# Mutating a minibinder against a Bacteroidales glycosyltransferase

The target is a glycosyltransferase from Bacteroidales.

Target sequence: MKKVLQVTAGMNRAGAETMIMNIYRHIDRSKIQFDFIVYSDEKQDYEDEITQLGGSVIHVPINRGAAMVKSIAAIRKILKTNGPYCAIHAATLFNCAYAMLASLFIPNLVRIAHSHNTRNTLNNNLLWKIYESLSRLIITLIGQKLIACGEEAGKYLFGNKFAQKGLVLNNAIDINMFYNTNEDAVAHLRAELGITDTTLVIGNVARLEEVKNHAKMIEIARQMKSRQIEFKMLFIGRGDLESKIREDIKRYKLENEVCLLGIRSDVPNLLHTMDVLLMPSHFEGNPVSLIEAQAAGVPCVISSIITDKIDMGLNLVSKVALSSTAEEWVDTILKTSKSIKPTKKQVVISLRNHGYDINETTKLLTDIYLGNR

Starting binder: RRLSLFDKLDIIFFLNIFEEDRSYREIDRFIRRKGFRSFEDFYDTLRRDEFFSDLLDELYDFYERR

None of these binders has been made or assayed; every structure and binding effect is a computed prediction.

## Step 1: R29S and F52P

The binder's Arg29 forms salt bridges with target Asp41 and Glu42, while its Phe52 grazes target Trp128. The variant's predicted grip is looser than that of the starting design, which remains the baseline. No reliable pose emerges, but serine has neither the reach nor the charge to keep those bridges.

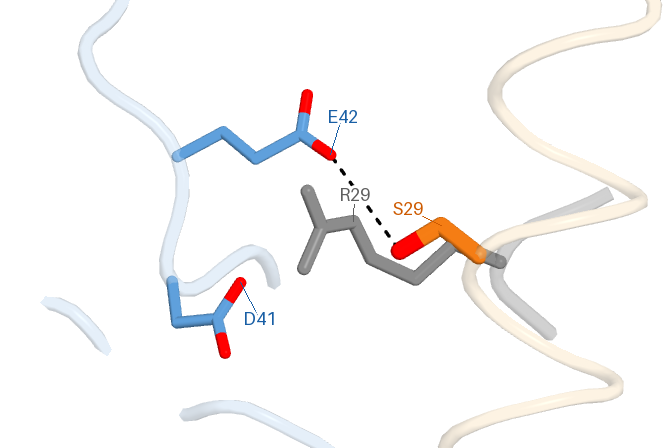
R29S beside target Asp41 and Glu42, with the old side chain gray, the new one orange and target residues blue. Each close-up shows one of several predicted models, with close polar atoms joined by dashes; some don't hold up in repeat predictions, and the text doesn't count them.

## Step 2: F13L, R33N and E58L

Binder Phe13 sits among target Tyr39, Ile62, Ala67, Met68, Ser71, Asn95 and Tyr98. Binder Arg33 pairs with target Asp41, and binder Glu58 rests against target Thr121 and Leu122. These mutations are predicted to weaken the interaction and are dropped. The pose is uncertain, though leucine may underfill the largely hydrophobic pocket.

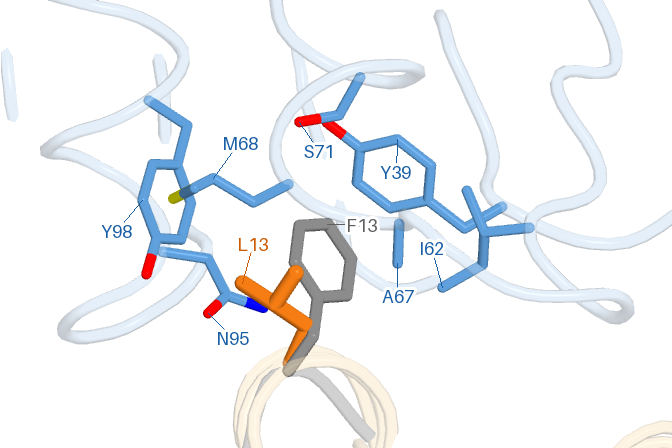
F13L overlaid on the baseline pose, among target residues including Tyr39, Met68 and Tyr98.

## Step 3: E19W and L55Y

Binder Glu19 hydrogen-bonds to target Thr121 and touches Leu93 and Leu122, the latter shared with binder Leu55. Following these mutations, the modelled complex shows impaired binding, so the baseline stands. The binder cannot be placed reliably; two bulky rings may crowd the same target loop.

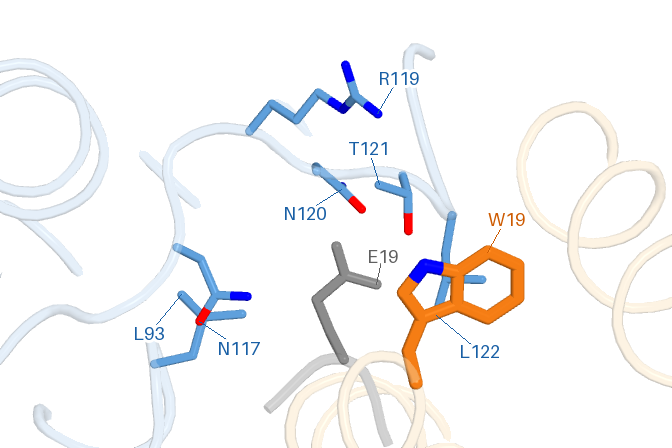
E19W overlaid on the baseline pose, near target Leu93, Thr121 and Leu122.

## Step 4: D10Y, E20D and R25H

Binder Asp10 hydrogen-bonds to the target backbone at Ala66 and Ala67. Binder Glu20 skims target Leu93 and its neighbors, and binder Arg25 bonds to target Asn12 and Asp45. The expected hold is looser, and the trio is discarded. There is no dependable pose, but tyrosine seems a poor substitute for a compact carboxylate accepting backbone hydrogen bonds.

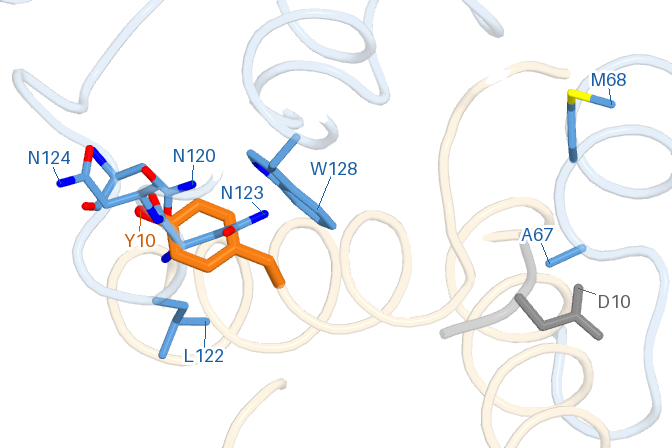
D10Y overlaid on the baseline pose, with target Ala67, Met68 and Trp128 among the residues drawn.

## Step 5: R29Q and F51R

Binder Arg29 bridges the target's acidic pair, and binder Phe51 lies against target Leu127 and Trp128. The pair of mutations weakens the computed interaction and is not kept. The docking is unresolved; plausibly it hurts both to remove a charge from acidic surroundings and to add one to a greasy patch.

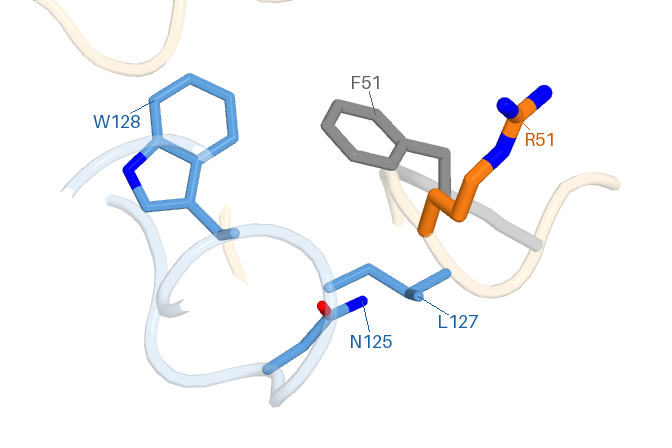
F51R overlaid on the baseline pose, beside target Asn125, Leu127 and Trp128.

## Step 6: Y24A, R33H and K34R

On the binder's second helix, Tyr24 has no lasting target contact, Arg33 meets target Asp41 and Asn63, and Lys34 brushes target Asn63 and Gly65. Predicted binding is impaired, and the baseline holds. No clear pose results, but a shorter, mostly neutral histidine would probably forfeit the salt bridge.

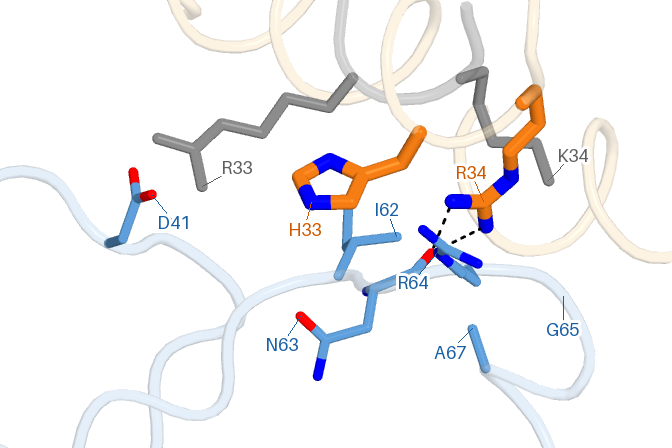
R33H and K34R near target Asp41, Asn63, Arg64 and Gly65.

## Step 7: D21S and E64R

Binder Asp21 sits in a loop close to the like-charged target Glu17, while binder Glu64 makes no consistent contact. This variant's predicted grip is looser, so it is set aside. Its placement is uncertain, and the old contacts don't explain the loss, since removing a repulsion ought to help.

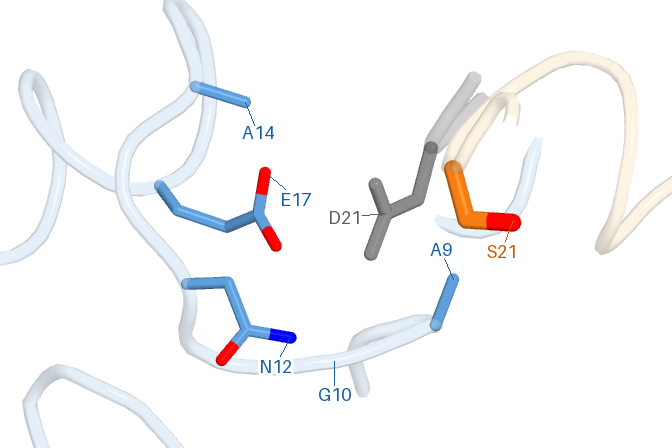
D21S near target Ala9, Asn12 and Glu17.

## Step 8: D54H, E58A and L59H

On the binder's last helix, Asp54 grazes target Asn125, Glu58 leans on target Thr121 and Leu122, and Leu59 just reaches that same leucine. The mutations are predicted to weaken the interaction and go no further. Without a trustworthy pose I can only suggest that alanine gives up contact, or that histidine unsettles the helix packing.

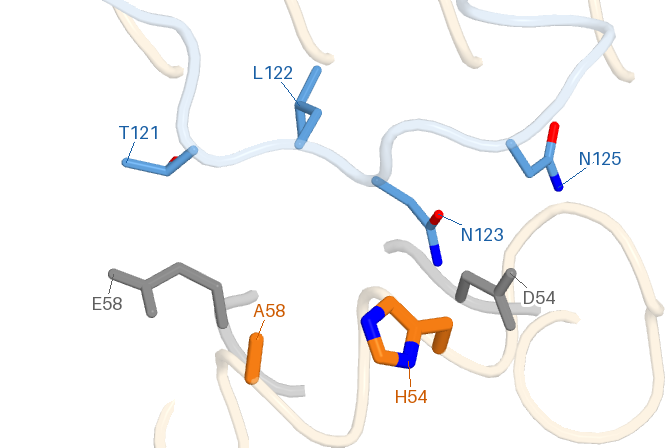
D54H and E58A beside target Thr121, Leu122 and Asn125.

## Step 9: D21Y, F51V and E58S

Binder Asp21 faces target Glu17, binder Phe51 covers target Leu127 and Trp128, and binder Glu58 meets target Thr121 and Leu122. The modelled complex shows impaired binding, leaving the baseline in place. The pose is unsettled, though valine and serine would both offer less surface to the target.

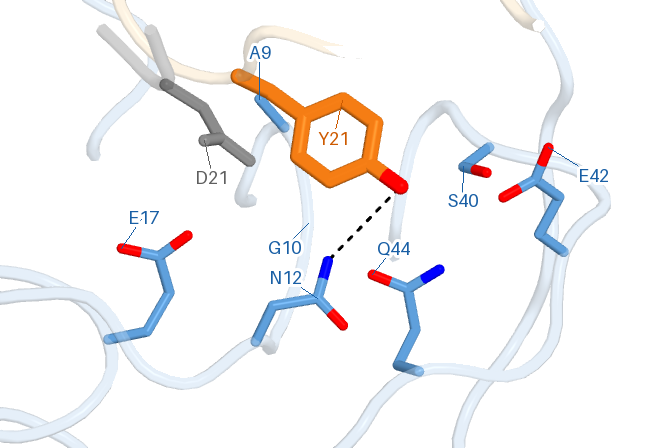
D21Y near target Ala9, Glu17 and Ser40.

## Step 10: L9A, E50S and F51L

Binder Leu9 and Glu50 lightly touch target Met68 and Asn125, respectively, and binder Phe51 contacts target Leu127 and Trp128. The expected hold is looser, and the variant is dropped. No reliable pose is found. Arginine, valine and leucine at binder position 51 have all accompanied losses, suggesting that the ring matters, although none was tried alone.

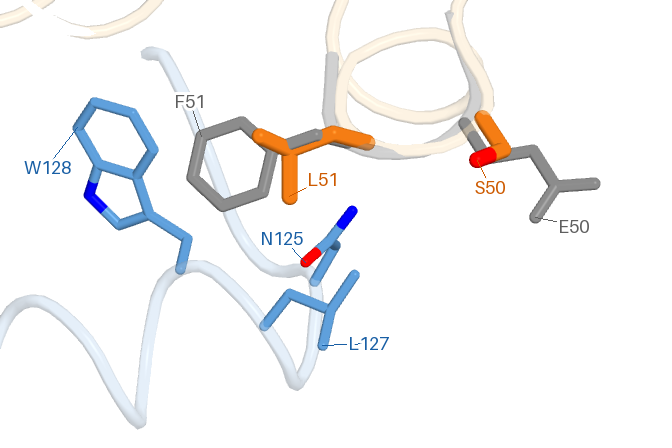
F51L and E50S overlaid on the baseline pose, beside target Asn125, Leu127 and Trp128.

## Step 11: R22Y, E26Y and R29H

Binder Arg22 and Glu26 hydrogen-bond to target Thr121 and Ser40, respectively, and binder Arg29 pairs with target Asp41 and Glu42. The set weakens the computed interaction, so the baseline stays. The binding mode is unclear, but rings may be ill suited to replace flexible, charged side chains on this polar surface.

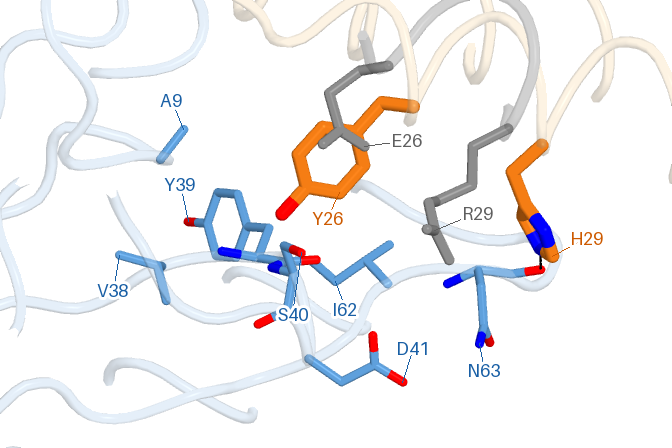
E26Y and R29H near target Tyr39, Ser40 and Asp41.

## Step 12: N16S, R29F and K34R

Binder Asn16 nestles against target Leu93, Phe94 and Asn95, hydrogen-bonding to the Phe94 backbone. Binder Arg29 holds the acidic pair, and binder Lys34 skims target Asn63 and Gly65. Predicted binding is impaired, and none of these is retained. The pose is indeterminate; serine may fall short of that backbone, and phenylalanine cannot form salt bridges.

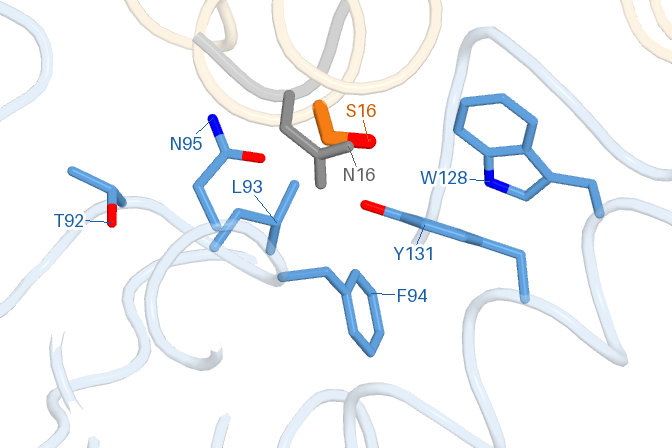
N16S overlaid on the baseline pose, near target Leu93, Phe94 and Asn95.

## Step 13: F13M and E26D

Binder Phe13 fills the pocket lined by target Tyr39, Met68 and Tyr98, while binder Glu26 bonds to target Ser40. The variant's modelled grip is looser, and the baseline is unchanged. Again there is no firm pose. Methionine, like leucine, may poorly mimic a flat ring, though the shortened acid could also be responsible.

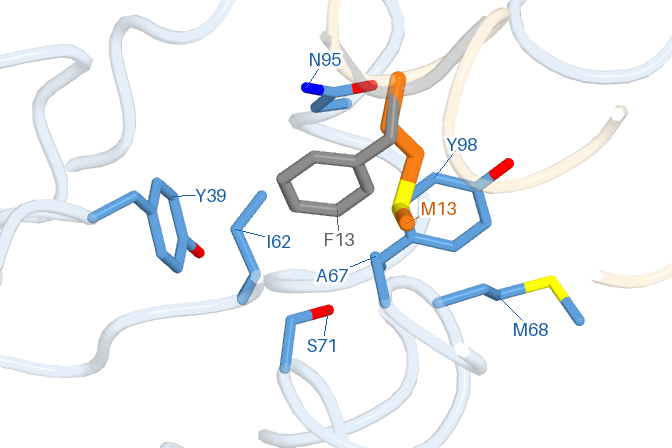
F13M overlaid on the baseline pose, among target residues including Tyr39, Met68 and Tyr98.

## Step 14: E19M, D21S and F52P

Binder Glu19 hydrogen-bonds to target Thr121 and touches Leu93 and Leu122. Binder Asp21 lies near target Glu17, and binder Phe52 grazes target Trp128. Together these mutations are predicted to strengthen the interaction greatly, and this becomes the baseline.

Binder Met19 lies against target Leu93, Arg119 and Trp128, keeping its backbone hydrogen bond to Asn117. Binder Ser21 meets target Ala9, and binder Pro52 settles against Trp128. The binder's Leu9 and Ile12 also gain contact with target Leu127, while its Phe51 loses Leu127 and Asn125, and its Arg29 loses Asp41.

A flexible, nonpolar side chain probably suits the space between target Leu93 and Trp128 better than a carboxylate or a bulky tryptophan, and serine removes a repulsion. D21S and F52P each appeared earlier in losing combinations, which makes E19M a tempting explanation, but no variant isolates it.

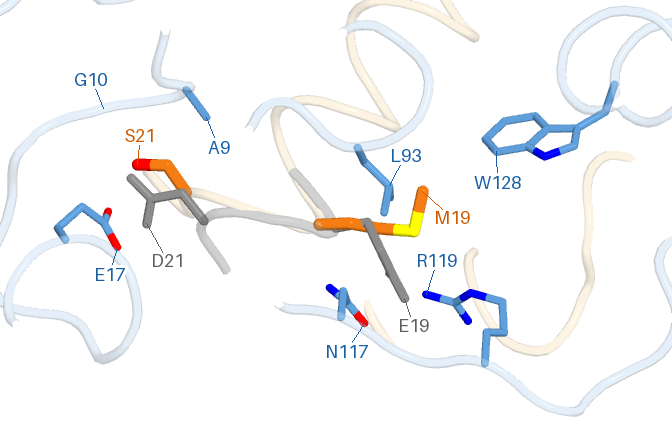
E19M and D21S with target Ala9, Glu17, Leu93, Arg119 and Trp128.

## Step 15: E26N, R33L and L55F

In this baseline, binder Glu26 hydrogen-bonds to target Ser40 and the Asp41 backbone, close to the like-charged Glu42. Binder Arg33 touches target Asn63 near Arg64, and binder Leu55 contacts target Trp128. Following the mutations, the modelled complex shows impaired binding, so they are dropped.

Binder Asn26 only brushes target Glu42, and binder Leu33 keeps the Asn63 contact. Binder Phe55 merely grazes target Arg119, and both it and binder Met19 are off Trp128. The lost hydrogen bonds and packing seem to outweigh relief from two repulsions.

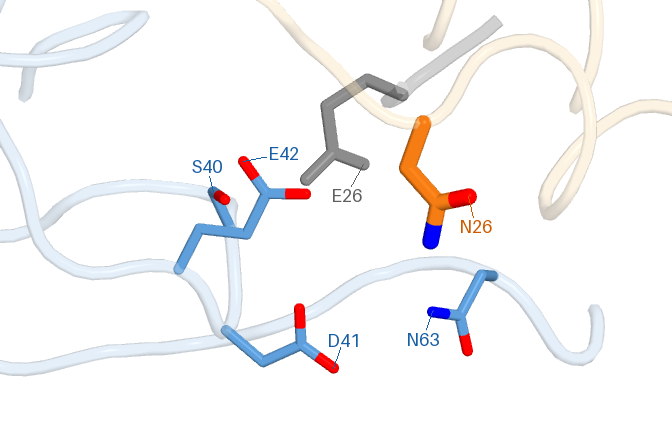
E26N beside target Ser40, Asp41 and Glu42.

## Step 16: R29S and K34M

Binder Arg29 now pairs with target Glu42 and touches Asn63, while binder Lys34 skims target Gly65. The predicted grip is looser, and the baseline stands.

Binder Ser29 hardly reaches the target's acids. Binder Met34 makes a backbone hydrogen bond to target Arg64, and binder Asp7 gains a salt bridge with that arginine, but binder Met19 loses target Asn117 and Trp128. The missing Glu42 bridge is a likely cost, consistent with every earlier replacement of binder Arg29.

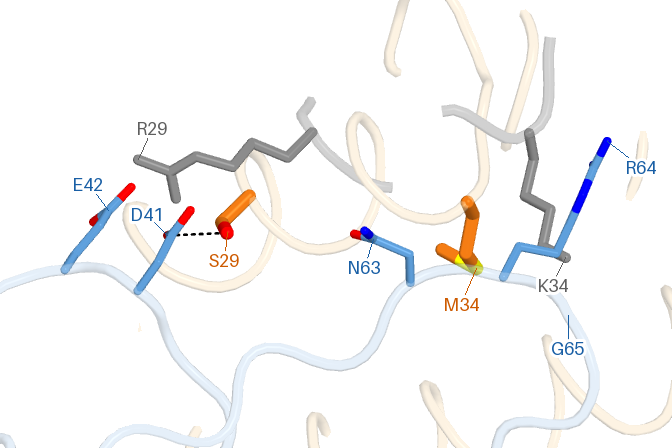
R29S and K34M near target Asp41, Glu42, Arg64 and Gly65.

## Step 17: R22P and K34M

Binder Arg22 has no persistent target contact in this baseline, and binder Lys34 just reaches target Gly65. The pair is predicted to strengthen the interaction and is carried forward.

Binder Pro22 also stays clear of the target, while binder Met34 rests against target Arg64 and hydrogen-bonds to it through its backbone. Binder Asp7 again bridges to Arg64, and binder Asp10 gains a bond to the target's Gly65 backbone. Removing lysine's charge may let that arginine approach, and proline may stiffen the binder's loop. Since K34M also appeared in the losing step 16, keeping Arg29, adding Pro22 or both could make the difference.

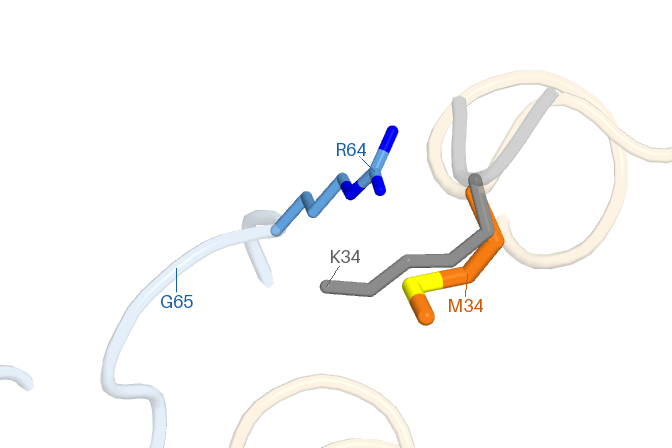
K34M beside target Arg64 and Gly65.

## The best design

The step 17 variant is the best overall, carrying E19M, D21S, R22P, K34M and F52P. Its predicted binding is far better than the starting design's, and its interface is modelled with confidence.

Final binder: RRLSLFDKLDIIFFLNIFMESPSYREIDRFIRRMGFRSFEDFYDTLRRDEFPSDLLDELYDFYERR

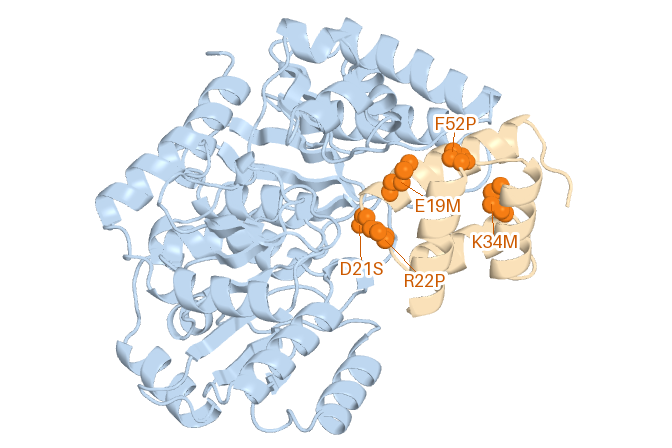
The whole final complex, with the target pale blue, the binder pale orange and the side chains that differ from the start as orange spheres.

## What the target wants

The predictions favor a mostly hydrophobic first helix on the binder, with Phe13 in the target's Tyr39, Met68 and Tyr98 pocket and Ile17 alongside. Binder Leu9 and Ile12 cover target Leu127 and Tyr131, while Leu15, Met19, Phe51, Pro52 and Leu55 gather around target Trp128. Short polar side chains, binder Asp10 and Asn16, satisfy the target's backbone.

Around that core, the models favor complementary charges: binder Arg25 and Arg29 with target Glu42, binder Asp7 with target Arg64, and binder Asp54 and Glu58 with target Arg119. They also favor binder Glu26 reaching target Ser40, a small neutral residue at binder position 21, methionine at 34 and proline at 22.

In the binder, the predictions argue against replacing the rings at 13 and 51, removing Arg29, shortening Glu26, or putting aromatic bulk at 19 or 55. Every mutation was tried in combination, so these preferences remain inferences.